Nanobody design against an HTH luxR-type protein

The target is an HTH luxR-type domain-containing protein from Actinomycetes.

Target sequence: MTRGGHRRRTEPPAPLERDDLALLALVAQGLTVEAVGRRMLLSERTVRRRLRTVCSALEVATPIEAVVWAVRRDLI

Starting nanobody (VHH) binder, numbered sequentially along the chain: QLQLVESGGGLVQAGGSMRLSCAASGSTDTFSGGWHRQAPGKQRELVAAILGGETDYDDSVKGRFTISRDNTKNTVYLQMNSLKVEDTAVYYCARVAYSDFFRAYWGQGTQVTVSS

Predicted starting complex, target first:
Amino acid sequence: MTRGGHRRRTEPPAPLERDDLALLALVAQGLTVEAVGRRMLLSERTVRRRLRTVCSALEVATPIEAVVWAVRRDLI
Amino acid sequence: QLQLVESGGGLVQAGGSMRLSCAASGSTDTFSGGWHRQAPGKQRELVAAILGGETDYDDSVKGRFTISRDNTKNTVYLQMNSLKVEDTAVYYCARVAYSDFFRAYWGQGTQVTVSS
């Protein structure tokens, strides 16, 4: 995937939902995807799917990058 | 402290429908919501959950049950269609509260009995 010289993401995308911020907060604590699922009462499969969607929306490759994105903006 | 109020439940014939509701009060900072069930002698199991735009269903209820959320009423619903005798269980709503260290809160449970 190529990123041209101008990102439409210079402003944060439309705010992630609070559920997404909660998800990233748990990832930031170093929990495994399985442990995140237990804490949020979701299957591991659904946690992985939501993390993928969040990463795509933020145009980052990994959940850790999404965590960094959120921490830098004081969202978590 | 978060309080969960369940409504719905009761007796229904096989093939019938029922809607469960779970309203939360006492806190507006709740994340993820869902329904679990426990049949006699079995472990409590996830039925359906909702997180953001994602839904999570047990394979045994896919296509028959629908979870939805009304954030303005802080309420989660479970629409149960094409009910089977095997769906007989105590149904518990659960909510996870971000502001309470991701503590899970559980309703007291409501009996759903599907007769043949």

All structures and effects described here come from computation, and none has been measured experimentally.

Candidate 1 carries p.Leu51Ile in the binder's CDR2, where leucine rests against target Asp19, Leu42 and Arg50. The predicted effect is neutral, and the starting binder remains the parent sequence. Isoleucine loses Arg50 but still meets Asp19 and Leu42, so either aliphatic shape seems to fit.

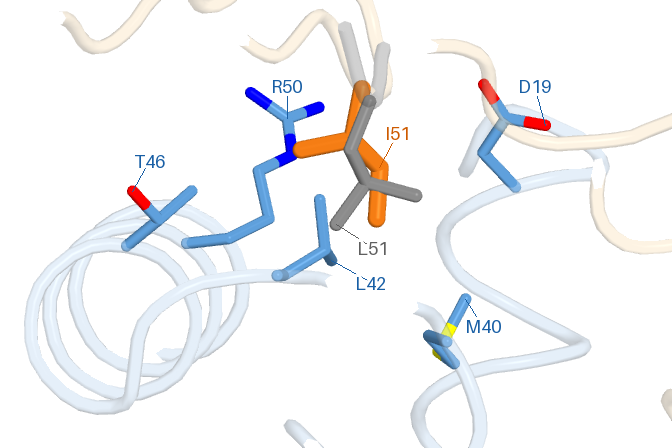
The change p.Leu51Ile, with the old side chain gray, the new one orange, and target residues including Asp19, Leu42 and Arg50 blue. In every panel, a dashed line is a polar contact in that particular model; some don't hold up in repeat predictions, and the text doesn't count them.

Candidate 2 is p.Ala49Leu + p.Asp56Asn + p.Val96Ser. In CDR2, Ala49 grazes target Leu41 and Leu42, and Asp56 hydrogen-bonds to target Ser43 and Thr46. Val96 in CDR3 lies against target Met40 and Leu41. The predicted effect is strongly negative. No reliable binding geometry emerges, leaving crowding, lost charge and lost hydrophobic contact all as possible causes.

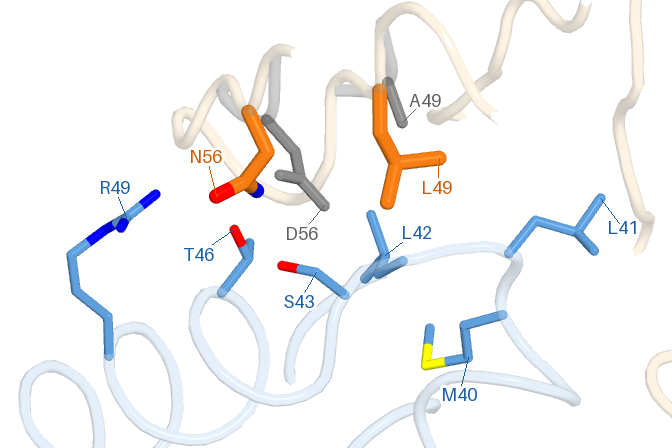
The changes p.Ala49Leu + p.Asp56Asn, overlaid on the earlier pose near target Leu41, Leu42, Ser43 and Thr46.

Candidate 3 introduces p.Phe31Asn in CDR1, replacing a ring that contacts target Arg18, Asp19 and Ala22. The predicted effect is positive, and this becomes the parent sequence. Asn31 only brushes Asp19. Binder Leu46 gains contact with target Leu42, while binder Ser32 loses its hydrogen bond to the target Met40 backbone. A small polar residue may suit these charged neighbors better than a bulky ring.

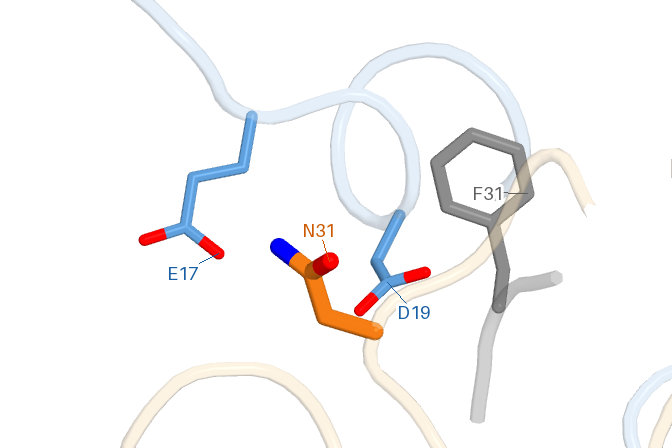
The change p.Phe31Asn near target Glu17 and Asp19, with the old binder overlaid on the new pose.

Candidate 4 combines p.Glu54Ile + p.Asp56Leu + p.Tyr98Gln. Glu54 in CDR2 forms salt bridges with target Arg49 and Arg50, and Asp56 now also pairs with target Arg45. Tyr98 in CDR3 hydrogen-bonds to target Asp19 and leans on Ala22 and Met40. Here the predicted effect is strongly negative. The binder cannot be placed with confidence, plausibly because hydrocarbon replaces acids facing an arginine-rich helix, though the tyrosine's loss may also count.

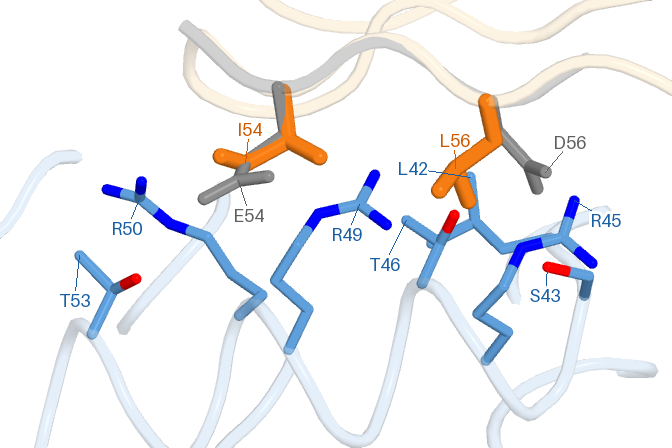
The changes p.Glu54Ile + p.Asp56Leu, overlaid on the earlier pose near target Arg45, Arg49 and Arg50.

Candidate 5 makes p.Asp29Tyr in CDR1, where aspartate lightly touches target Arg18. The predicted effect is negative. Tyrosine touches Arg18 just as lightly, and the backbone of binder Tyr57 loses its hydrogen bond to target Arg45. Removing an acid near Arg18 may matter, but the local contacts offer no clear explanation.

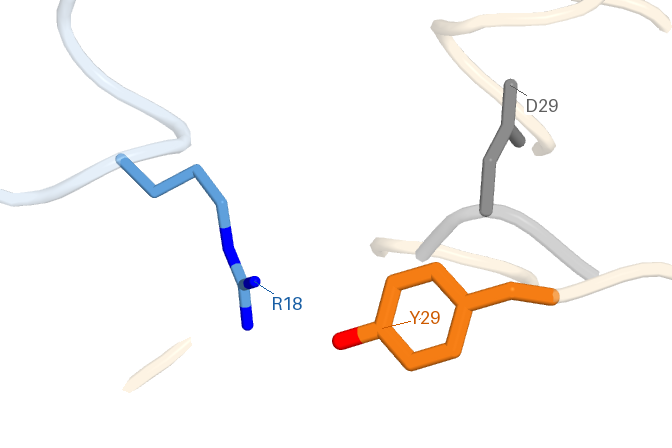
The change p.Asp29Tyr beside target Arg18, with the old binder overlaid on the new pose.

Candidate 6 is p.Thr28Glu + p.Asp56Tyr + p.Tyr98Val. Thr28 in CDR1 skims target Arg18, Asp56 bonds to target Ser43, Arg45 and Thr46, and Tyr98 covers target Asp19, Ala22 and Met40. A large negative effect is predicted, with no dependable arrangement of the complex. Tyrosine probably cannot reproduce the aspartate's bonds, nor valine the ring's reach.

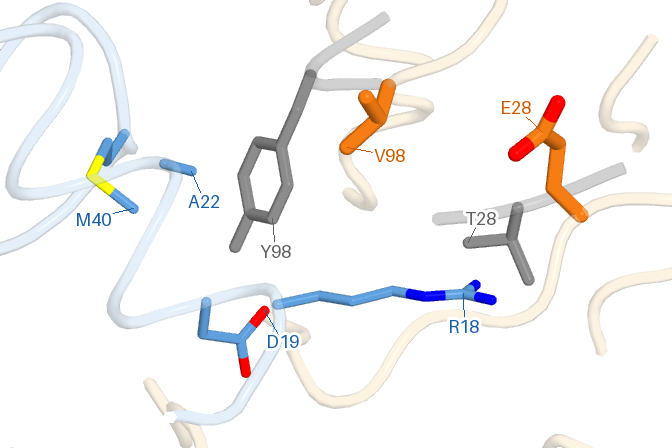
The changes p.Thr28Glu + p.Tyr98Val, overlaid on the earlier pose near target Arg18, Asp19, Ala22 and Met40.

Candidate 7 brings p.Ala104Gln to CDR3, where alanine just reaches target Leu41. Its predicted effect is positive, and the change joins p.Phe31Asn in the parent sequence. Glutamine lies along Leu41 and hydrogen-bonds to the backbone of target Arg38 and Arg39, while binder Leu46 gains contact with target Ser43. The amide likely satisfies backbone groups exposed at the end of a helix.

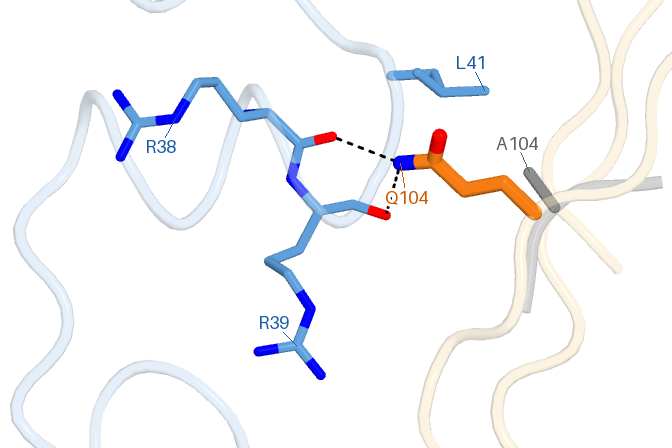
The change p.Ala104Gln with target Arg38, Arg39 and Leu41.

Candidate 8 carries p.Asp56Thr + p.Val96Glu + p.Phe102Trp. Asp56 engages target Ser43, Arg45 and Thr46, Val96 meets target Met40 and Leu41, and Phe102 in CDR3 sits on target Ala22, Leu26 and Met40. The predicted effect is strongly negative. The model is too uncertain to show contacts; removing an acid from a polar site and adding one at a nonpolar site could both be costly.

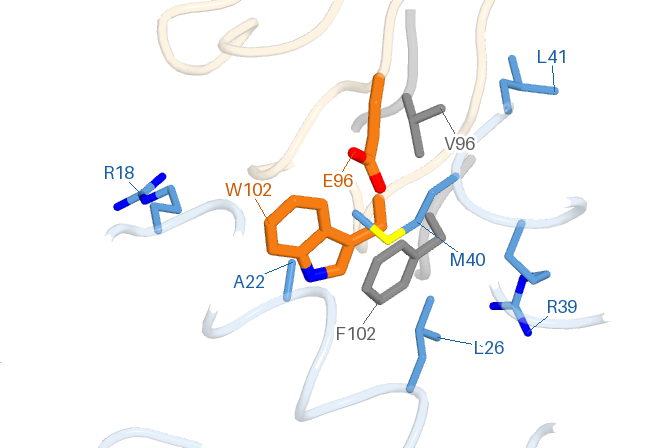
The changes p.Val96Glu + p.Phe102Trp, overlaid on the earlier pose near target Ala22, Leu26, Met40 and Leu41.

Candidate 9 has p.Val96Gln alone, at the valine facing target Met40 and Leu41. The predicted effect is negative and large. Glutamine keeps both neighbors and adds a hydrogen bond to the Met40 backbone, but the backbone of binder Gly52 loses its bond to target Asp19. A longer polar side chain may be costly to bury here and may shift the binder, outweighing the new bond.

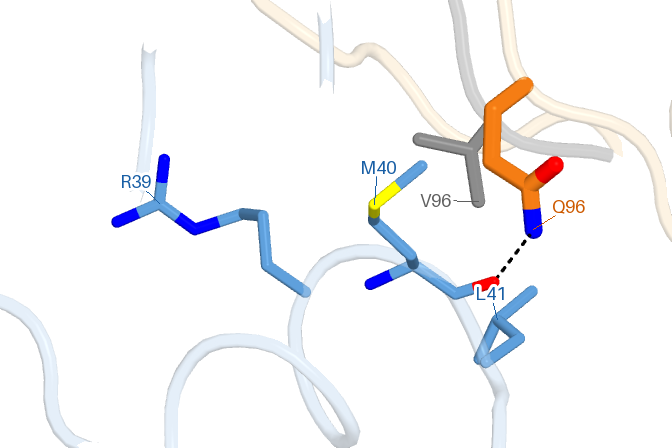
The change p.Val96Gln with target Arg39, Met40 and Leu41.

Candidate 10 alters CDR3 with p.Ala94Phe + p.Tyr98Phe + p.Gln104Arg. Ala94 grazes target Leu41, Tyr98 hydrogen-bonds to target Asp19, and Gln104 bonds to the target backbone at Arg38 and Arg39. Together they have a strongly negative predicted effect, and the binder finds no convincing placement. Added bulk, a missing hydroxyl or positive charge near the target's arginines could each contribute.

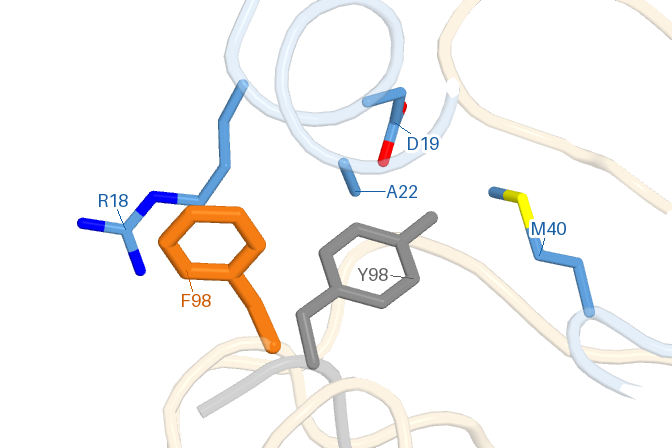
The change p.Tyr98Phe, overlaid on the earlier pose near target Arg18, Asp19, Ala22 and Met40.

Candidate 11 applies p.Leu51Ile to the current parent sequence, whose leucine still contacts target Asp19, Leu42 and Arg50. The predicted effect is neutral, and the change is not kept. Isoleucine again holds Asp19 and Leu42 without Arg50, suggesting that this last contact matters little.

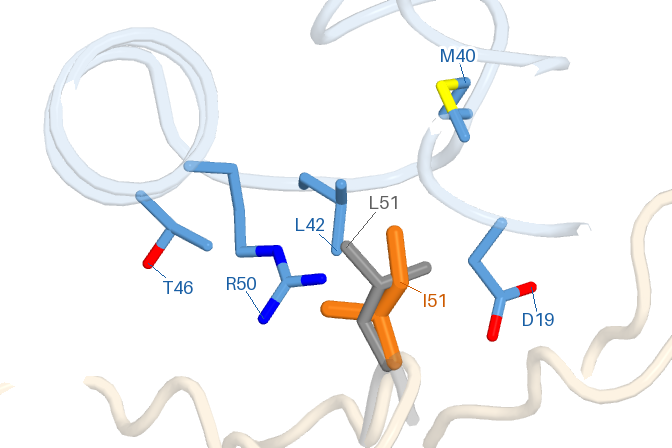
The change p.Leu51Ile among target Asp19, Leu42 and Arg50.

Candidate 12 is p.Ala94Ser, at the alanine bordering target Leu41. Essentially no effect is predicted, so alanine stays. Serine is equally marginal to Leu41 and is probably small enough to disturb nothing.

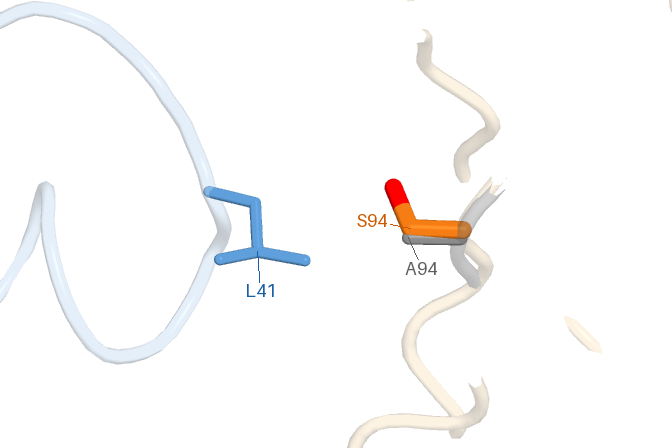
The change p.Ala94Ser beside target Leu41.

Candidate 13 combines p.Asp56Arg + p.Tyr98Thr + p.Phe102Tyr. Asp56 pairs with target Arg45, while the rings of Tyr98 and Phe102 share target Ala22 and Met40. The predicted effect is strongly negative. No trustworthy complex results. Repulsion between the new arginine and target Arg45 is plausible, but cannot be separated from the aromatic changes.

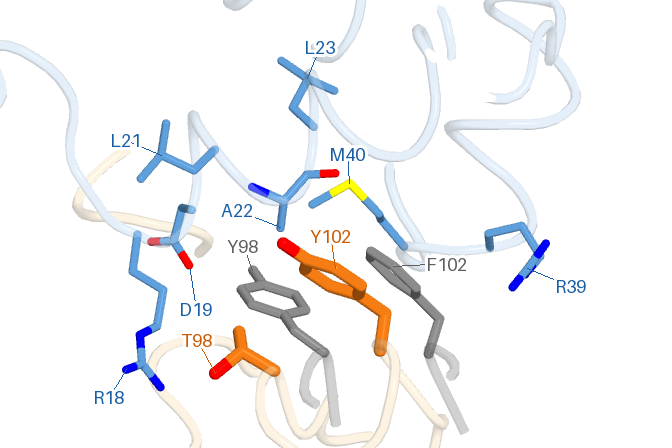
The changes p.Tyr98Thr + p.Phe102Tyr, overlaid on the earlier pose near target Asp19, Ala22 and Met40.

Candidate 14 makes p.Thr30Ala in CDR1, where threonine brushes target Asp19. With a neutral predicted effect, the parent sequence stands. Alanine has no consistent target contact, so the threonine probably contributes little.

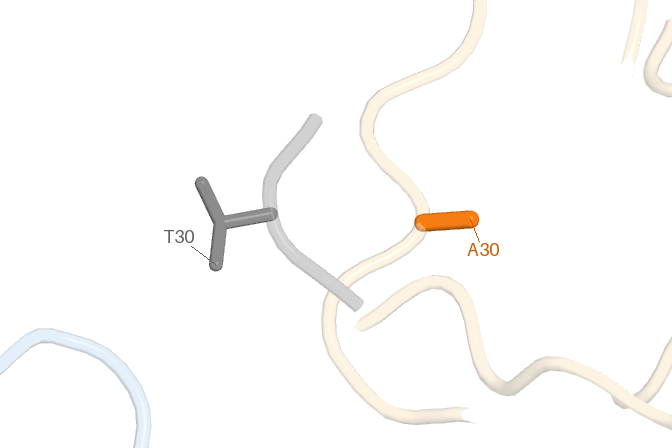
The change p.Thr30Ala, with the old binder overlaid on the new pose and no target residue near enough to draw.

Candidate 15 is p.Tyr57Lys + p.Tyr98Phe + p.Phe102Ile. Tyr57 in CDR2 bonds through its backbone to target Arg45, Tyr98 hydrogen-bonds to target Asp19, and Phe102 covers target Ala22, Leu26 and Met40. The predicted effect is negative. Lys57 retains the backbone bond, Phe98 keeps the ring contacts but trades the Asp19 bond for a backbone bond to target Arg18, and Ile102 misses Met40. Binder Gly52 also loses its bond to Asp19, and binder Asp29 loses a salt bridge it makes to Arg18 in this parent sequence. A looser hold around Asp19 and Met40 may be responsible.

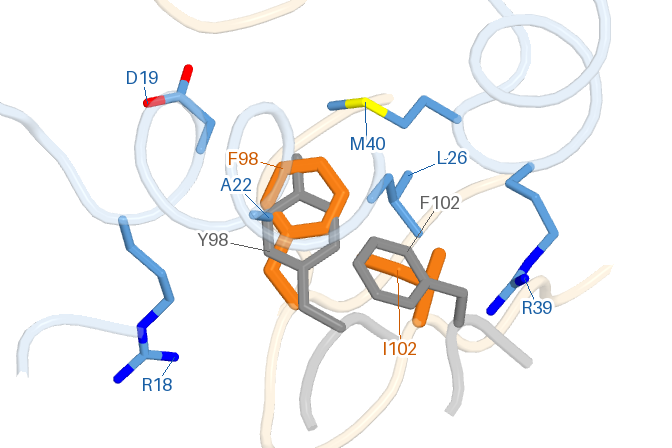
The changes p.Tyr98Phe + p.Phe102Ile with target Arg18, Asp19, Ala22, Leu26 and Met40.

Candidate 16 carries p.Ser32Val + p.Leu51Ile + p.Glu54Asp. In this parent sequence, Ser32 in CDR1 again hydrogen-bonds to the target Met40 backbone. Leu51 contacts target Asp19, Leu42 and Arg50, and Glu54 pairs with target Arg49 and Arg50. The predicted effect is positive, and all three changes enter the parent sequence. Val32 lightly touches target Met40, Leu41 and Leu42, Ile51 keeps the leucine's partners, and Asp54 preserves the salt bridges. Binder Phe102 gains target Arg39, while binder Asp29 loses its bridge to Arg18. Since p.Leu51Ile alone is neutral, the gain likely involves valine's nonpolar surface, the shorter acid or the combination.

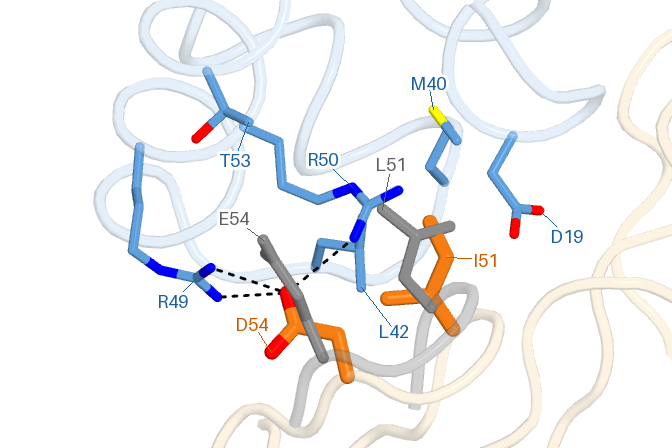
The changes p.Leu51Ile + p.Glu54Asp with target Asp19, Leu42, Arg49 and Arg50.

Candidate 17 repeats p.Asp29Tyr, at an aspartate that now lacks any stable target contact. The predicted effect is neutral, and the change is not retained. Tyrosine only grazes target Arg18. Unlike in candidate 5, the acid is already disengaged, which may make it dispensable.

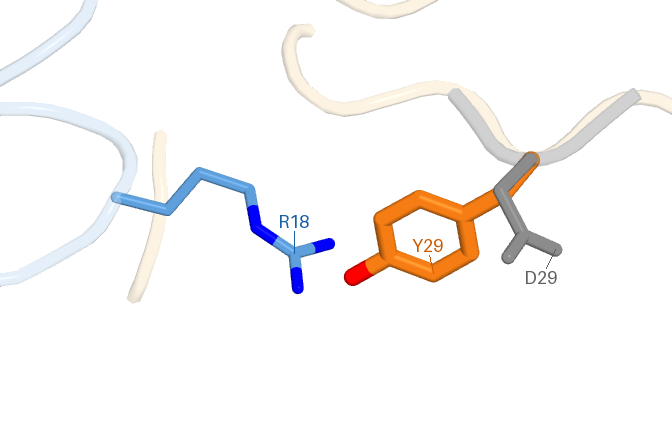
The change p.Asp29Tyr beside target Arg18.

The best design is candidate 16, carrying p.Phe31Asn + p.Ser32Val + p.Leu51Ile + p.Glu54Asp + p.Ala104Gln. Relative to the start, the predicted effect is strongly positive, and the interface is modelled with confidence.

Final sequence: QLQLVESGGGLVQAGGSMRLSCAASGSTDTNVGGWHRQAPGKQRELVAAIIGGDTDYDDSVKGRFTISRDNTKNTVYLQMNSLKVEDTAVYYCARVAYSDFFRQYWGQGTQVTVSS

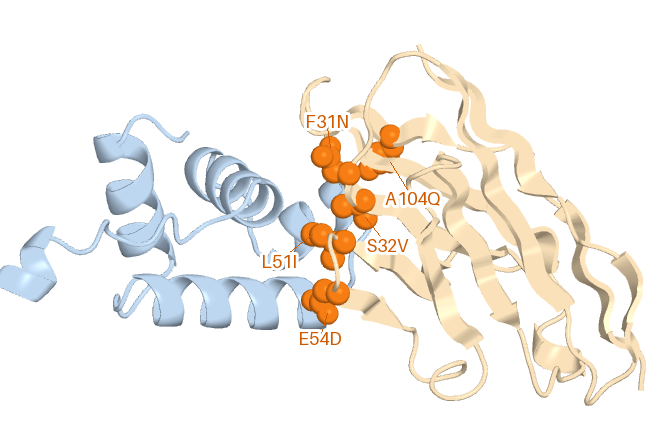
The whole final complex, with the target pale blue, the binder pale orange and side chains that differ from the start as orange spheres.

The predictions favor a binder that meets the target's arginine-rich helix with acids: Asp54 for target Arg49 and Arg50, and Asp56 and framework Asp59 for target Arg45, with Asp56 also bonding to target Ser43 and Thr46. Target Met40, Leu41 and Leu42 suit largely nonpolar partners, supplied by binder Ile51 and Val96 with framework His36, Leu46 and Trp106. In CDR3, the favored residues are Tyr98, which joins the binder's Gly52 backbone in bonding to target Asp19, Phe102 over target Ala22 and Leu26, and Gln104, whose amide reaches the target backbone. In CDR1, small polar Asn31 is preferred to phenylalanine.

The predictions argue against a longer polar residue at binder position 96, even one that adds a hydrogen bond. They also disfavor every combination that replaces Asp56, Tyr98 or Phe102, although none of these positions is changed alone, so their individual importance remains an inference.